User: The target is chorismate dehydratase from unclassified Actinomycetes.

Target sequence: MGQIEFLNCLPLAWGLAQQDLSDVMTLVSDTPDVLSDSLIAGDLDVGPISLVEALNHLDEIVLLPEVAVGSDGPVQSVCLVSKVPLSQLQGAVISLGSTSRTSVVLARMLLEQHLGIMATYRTDPPDLEQMFEHSDAAVLIGDPALQATLFDAPQRGWEVLDLGQAWKEWTGLPMVFAVWAARRSFAQDRADELQQVRESFAAALAFAHDGSAEVVAAAHAQSGLPEQALATYFAGLDFRLGALQREGIRRFSELSGVGEFSALTSLD

Starting minibinder: MKLTKEEFFDAREEYVLKLNNEKQIEVFEEAFDVVVRMFRNDESFLTEEFLEELFEKLKDFDGDKYDIQDAAYELILKYKNR

Computed backbone of the complex, before any changes:
């Protein structure tokens, strides 16, 4: 079972760690792009998959209805960082982080369709200093994006476009960045094992909710980031795949032209 | 019986005045936020009957934010599909 190694998934990871799951599942930790590829290749039975990759592989996977990674407004860890005012990005060069699948599609839609900005895009490794060697702005996800939002951009006078906030301003909907899915063959052939995984996720979310102070303390110990900033960050994340989140996915699919959300099946 | 957006906002204020406690107010404010988000692109569901049924469904509602959102959204779909 795949596990995203960014802080944004620490509440779920912490909640799973409160359980004895050593005989239920094997955890493989990596970046979202690697975990998405591993799930589609059949190297993982269950795991997180970026929304764009899920929409592109509708016939191979089923969604777990208990868990997603998203936000209803600010997300802080999915952003465009700009050396120039956002109003000056027309005709600019924008670096897209190579580990990001959904967020690069989202960034382009927000710039082109919502803001009316036409730019030139390049793909680079997610290192802000290197990205800025050839670009006026950069799209980042995960811990590098959170670091940039909290510290690098304020310290350097750079502007930050929070992509979750911009999505909500444009559509009025929450954004879902990743979903959890099983391969259809696994769900069919090993339904009892999948049910145990689903129960462990439901329990993990409950543990993280009840243990929110402990989650923040663990994140502080892991990252060195201030606890108050981490508490604010985690409060802005949604791990539920509710009706508004599903409407957000439908709208994302419609606006991006990626897949057809109605064909993306859920176990429920 | 179809409502304009302005009539909806007036009705929202009237319903809030009928509420007796802080939890009821929080439930209805969350549900009305869902309604506002959904009528940005399609206001066909905004009728007096929709608002009456929404009020009855939520006046004694016991659930969290996601339960409120689901209940409101399901009712919106019901009235869009009439």
């Amino acid at each position: 079972m795949g596990q995203i190694e960014f802080l944004n998934c620490l509440p779920l990871a912490w909640g799973l760690a409160q359980q004895d799951l050593s005989d239920v599942m094997t955890l493989v930790s990596d970046t979202p792009d690697v975990l998405s590829d591993s799930l589609i290749a059949g190297d993982l039975d269950v795991g997180p998959i970026s929304l764009v990759e899920a929409l592109n592989h509708l016939d191979e996977i089923v969604l777990l209805p208990e868990v997603a990674v998203g936000s209803d407004g600010p997300v802080q860890s999915v952003c465009l960082v700009s050396k120039v005012p956002l109003s000056q990005l027309q005709g600019a060069v924008i670096s897209l982080g190579s580990t990001s699948r959904t967020s690069v599609v989202l960034a382009r839609m927000l710039l082109e369709q919502h803001l009316g900005i036409m730019a030139t895009y390049r793909t680079d490794p997610p290192d802000l200093e290197q990205m800025f060697e050839h670009s006026d702005a950069a799209v980042l996800i995960g811990d590098p994006a959170l670091q940039a939002t909290l510290f690098d951009a304020p310290q350097r006078g750079w502007e930050v476009l929070d992509l979750g906030q911009a999505w909500k301003e444009w559509t009025g909907l929450p954004m879902v960045f990743a979903v959890w899915a099983a391969r259809r063959s696994f769900a069919q052939d090993r339904a009892d094992e999948l049910q145990q995984v689903r129960e462990s996720f439901a329990a993990a979310l409950a543990f993280a909710h009840d243990g929110s102070a402990e989650v923040v303390a663990a994140a502080h110990a892991q990252s060195g980031l201030p606890e108050q900033a981490l508490a604010t960050y985690f409060a802005g994340l949604d791990f539920r795949l509710g009706a508004l989140q599903r409407e957000g996915i439908r709208r994302f699919s419609e606006l991006s032209g990626v897949g057809e959300f109605s064909a993306l099946t859920s176990l429920d | 019986m179809k409502l304009t957006k302005e009539e909806f906002f007036d009705a929202r204020e009237e319903y809030v005045l009928k509420l007796n406690n802080e939890k009821q107010i929080e439930v209805f404010e969350e549900a009305f936020d869902v309604v506002v988000r959904m009528f940005r692109n399609d206001e066909s569901f905004l009728t007096e009957e929709f608002l009456e049924e929404l009020f009855e469904k939520l006046k004694d509602f016991d659930g969290d934010k996601y339960d409120i959102q689901d209940a409101a959204y399901e009712l919106i779909l019901k009235y869009k599909n009439r």

Expert: All structures and changes in binding discussed here are computed, and none is confirmed by measurement.

User: What happens to binding if the binder gets R to S at position 37, R to T at 40 and Y to K at 66?

Expert: Predicted binding gets much weaker, so the start remains the current lead. Originally, binder R37 forms a salt bridge with target D72, while R40 and Y66 hydrogen-bond to the target's W170 backbone and D238, respectively. Losing these may explain the drop, but the variant cannot be placed reliably.

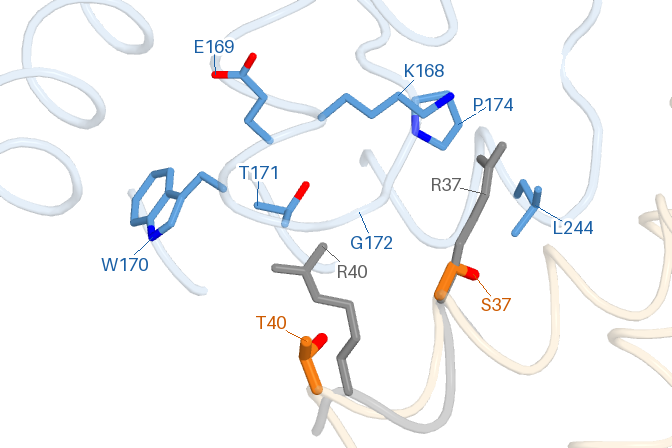
R to S at 37 and R to T at 40, overlaid on the earlier pose near target W170 and G172, with old side chains gray, new ones orange and target residues blue. Throughout, dashed lines are the polar contacts of just the one model drawn; the text counts only contacts that most of the models share.

User: Verdict on N to Y at position 41?

Expert: Strongly beneficial, as predicted, and this becomes the current lead. On the binder's second helix, N41 only grazes target R251. The longer tyrosine rests against it and hydrogen-bonds to the target's T171 backbone, so reach probably helps. Binder R37 also gains a hydrogen bond to the target's G172 backbone, though D70 loses its packing against target A243.

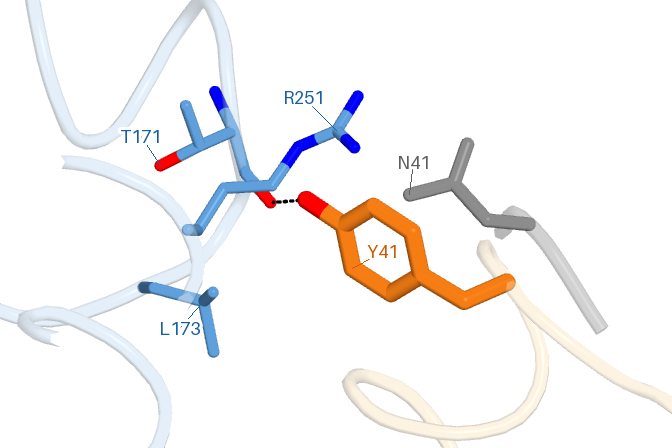
N to Y at 41, with target T171, L173 and R251.

User: Would F to I at position 32, F to E at 39 and E to D at 74 strengthen the grip?

Expert: Yes, modelled binding strengthens, and all three replacements join Y41 in the current lead. None of these positions touches the target consistently before or after, so contacts don't explain the gain.

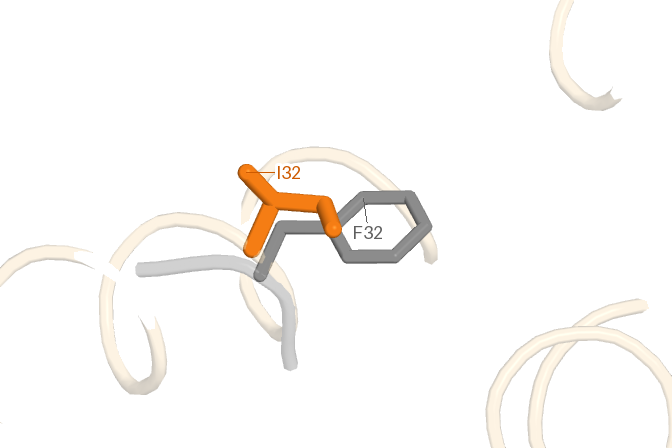
F to I at 32, with no target residue close enough to draw.

User: What happens with R to I at position 40, D to S at 64 and Y to F at 66?

Expert: Predicted binding falls sharply. The binder loses hydrogen bonds to target W170 and D238, plus the salt bridge from its loop residue D64 to target R240. Its F66 lies against more of the target, but that apparently cannot offset the missing polar interactions.

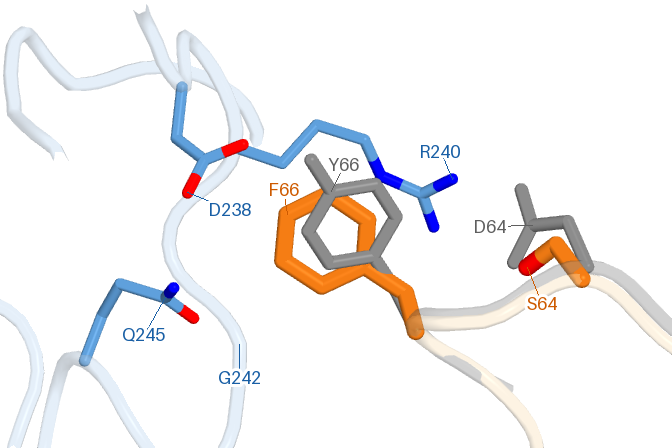
Y to F at 66 and D to S at 64, with target D238 and R240.

User: Verdict on R to H at position 37, R to Q at 40 and D to N at 64?

Expert: Highly detrimental in the prediction, with no dependable pose. The largely neutral replacements plausibly forfeit the salt bridges to target D72 and R240.

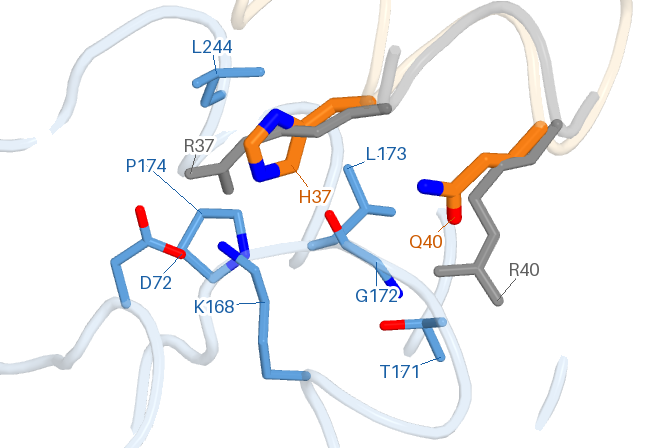
R to H at 37 and R to Q at 40, with target D72 and G172.

User: Would V to F at position 34, R to T at 37 and Y to M at 41 tighten the hold?

Expert: No, the computed grip is far weaker. Binder F34 adds contact with target A243, but T37 loses the bridge to target D72, and M41, lacking tyrosine's ring and hydroxyl, makes no lasting contact. The binder's unchanged R40 also lets go, suggesting these neighbors support one another.

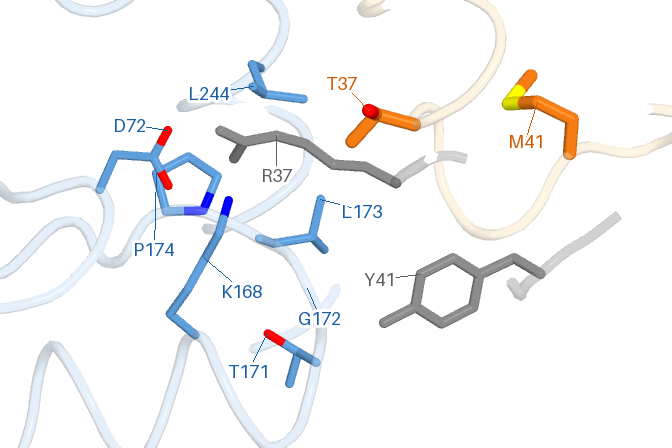
R to T at 37 and Y to M at 41, with target D72, T171 and G172.

User: What if we go with R to Y at position 37, Y to N at 41 and Y to Q at 66?

Expert: Binding is expected to weaken greatly. The new contacts are uncertain, but the replacements remove the binder's partners for target D72, T171 and D238, across both contacting helices.

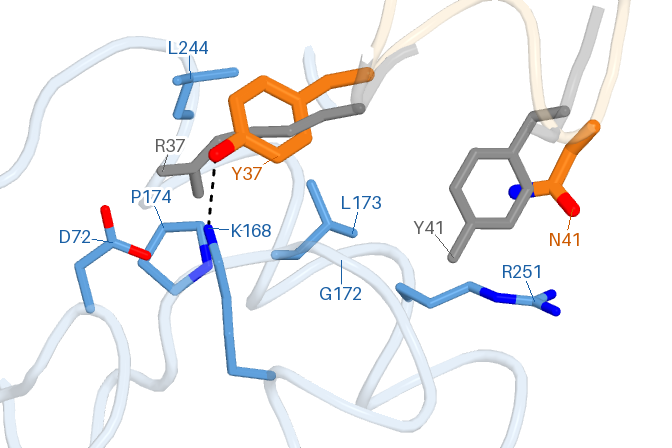
R to Y at 37 and Y to N at 41, with target D72 and R251.

User: Verdict on V to L at position 35, R to G at 40 and Y to K at 41?

Expert: Very detrimental, by prediction, and the pose is unresolved. Binder V35 has no stable target contact to lose, whereas R40 and Y41 hold the target's backbone. Glycine may also loosen the helix, and lysine may repel target R251.

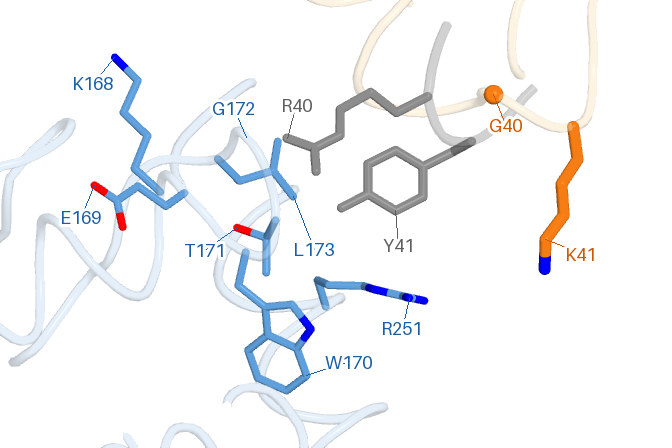
R to G at 40 and Y to K at 41, overlaid on the earlier pose near target W170, T171 and R251.

User: Would M to V at position 38, Y to T at 41 and Q to N at 69 strengthen binding?

Expert: No, the modelled hold weakens substantially. Binder M38 rests against target E247, which valine only brushes, and T41 loses tyrosine's contacts, probably for lack of reach. Binder N69 still meets target L244, but R37 no longer does.

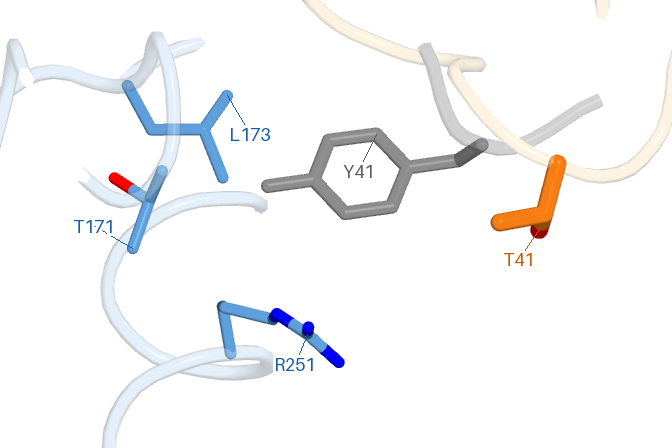
Y to T at 41, with target T171, L173 and R251.

User: What happens with D to E at position 64, Q to L at 69 and D to S at 70?

Expert: Predicted binding gets much worse. In the current lead, these residues respectively pair with target R240, lean on L244 and hydrogen-bond to the A243 backbone. Without a trustworthy pose for the variant, the cause stays open.

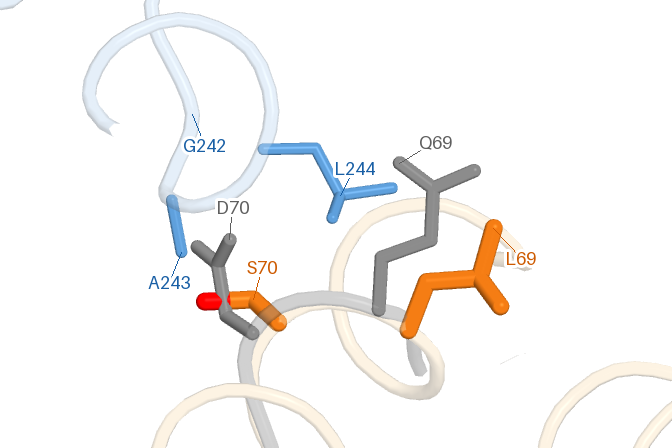
D to S at 70 and Q to L at 69, overlaid on the earlier pose near target A243 and L244.

User: Verdict on Y to H at position 73?

Expert: Detrimental, the prediction says. On the binder's fourth helix, histidine keeps tyrosine's contacts with target A243 and E247, including the hydrogen bond to E247. Yet binder R40 loses packing, and Y41 loses its bond to target T171. The smaller ring may shift how the binder sits.

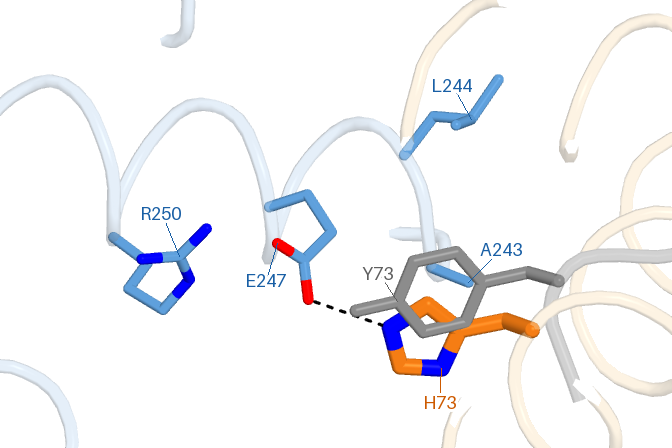
Y to H at 73, with target A243 and E247.

User: Would R to L at position 37, Y to H at 41 and Y to V at 73 improve the grip?

Expert: No, computed binding is far weaker. Binder L37 and V73 still touch the target, but their nonpolar side chains cannot bond with its D72 and E247. Binder H41 merely skims target R251, and R40 loses its hydrogen bond.

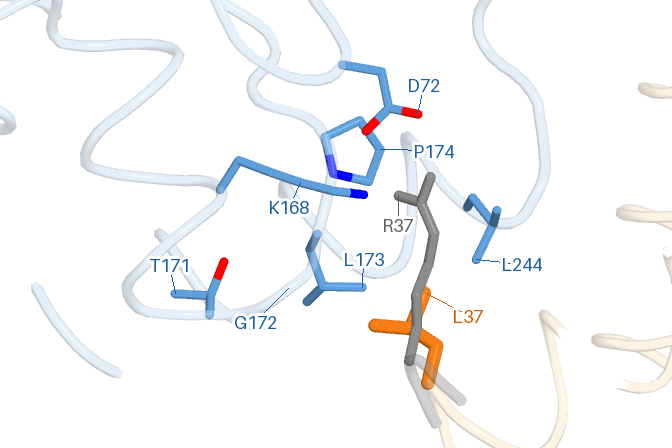
R to L at 37, with target D72, G172 and L173.

User: What happens with R to Y at position 37, R to Q at 40 and Y to E at 66?

Expert: Expected binding drops steeply, and no convincing pose emerges. Both arginines that hold the target around G172 are gone, and binder E66 could repel target D238, where tyrosine offers a hydrogen bond.

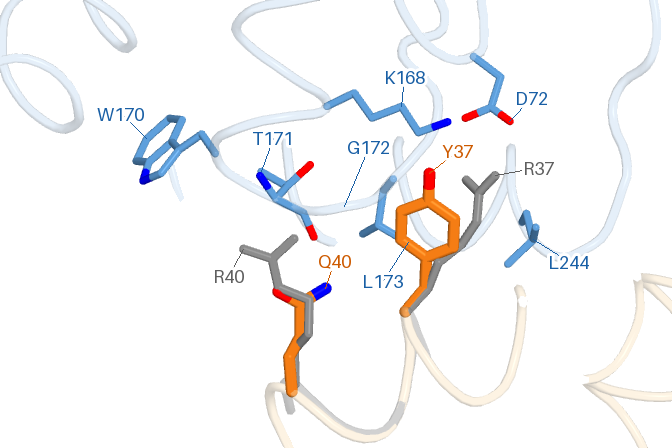
R to Y at 37 and R to Q at 40, overlaid on the earlier pose near target D72 and W170.

User: Verdict on M to T at position 38, R to E at 40 and Y to F at 73?

Expert: Strongly detrimental, as modelled. Binder T38 and E40 disengage, F73 lacks the hydroxyl to bond with target E247, and Y41 loses its hold on target T171 and R251. New bonds from binder K65 to target D238 and binder Q69 to target A243 apparently don't compensate.

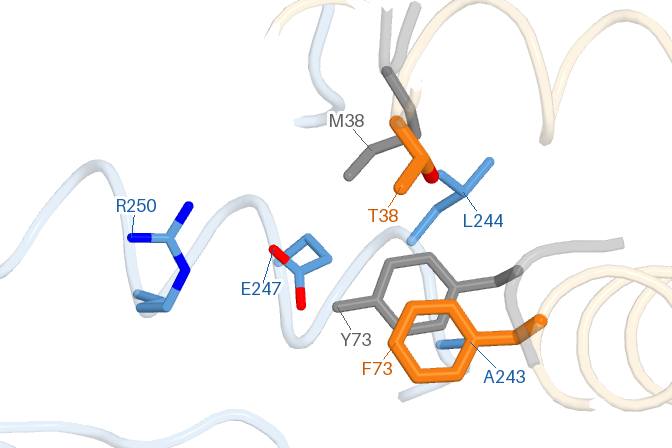
Y to F at 73 and M to T at 38, with target A243 and E247.

User: Which design comes out best?

Expert: The one carrying N to Y at 41, F to I at 32, F to E at 39 and E to D at 74. It is predicted to bind far better than the start, with a confidently modelled interface.

Final sequence: MKLTKEEFFDAREEYVLKLNNEKQIEVFEEAIDVVVRMERYDESFLTEEFLEELFEKLKDFDGDKYDIQDAAYDLILKYKNR

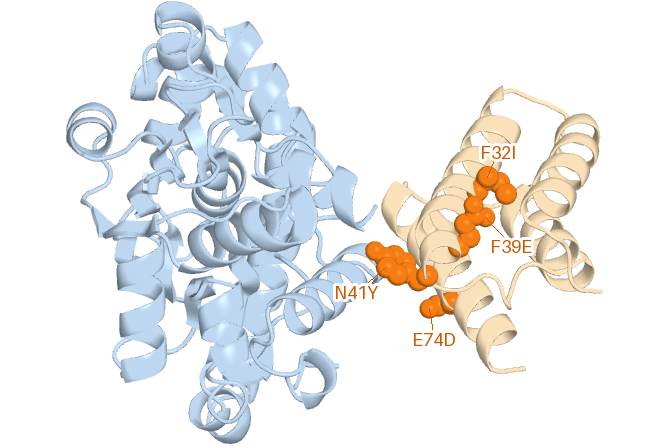
The final complex, with the target pale blue, the binder pale orange and side chains that differ from the start as orange spheres.

User: What does this target want from a binder?

Expert: On the binder's second helix, the predictions favor long side chains that hydrogen-bond to the target's backbone from W170 to G172: arginines at 37 and 40, and tyrosine at 41. R37 also pairs with target D72.

Elsewhere, they favor aspartate at 64 facing target R240, aspartate at 70 beside target A243, and tyrosines at 66 and 73 bonding to target D238 and E247. Binder V34, M38 and Q69 supply packing around target L244 and E247.

Only the tyrosines at 41 and 73 are supported by single replacements; the other preferences are inferred from contacts and combined changes. The predictions argue against shortening these side chains, removing their charges or trading hydrogen bonds for nonpolar contact alone.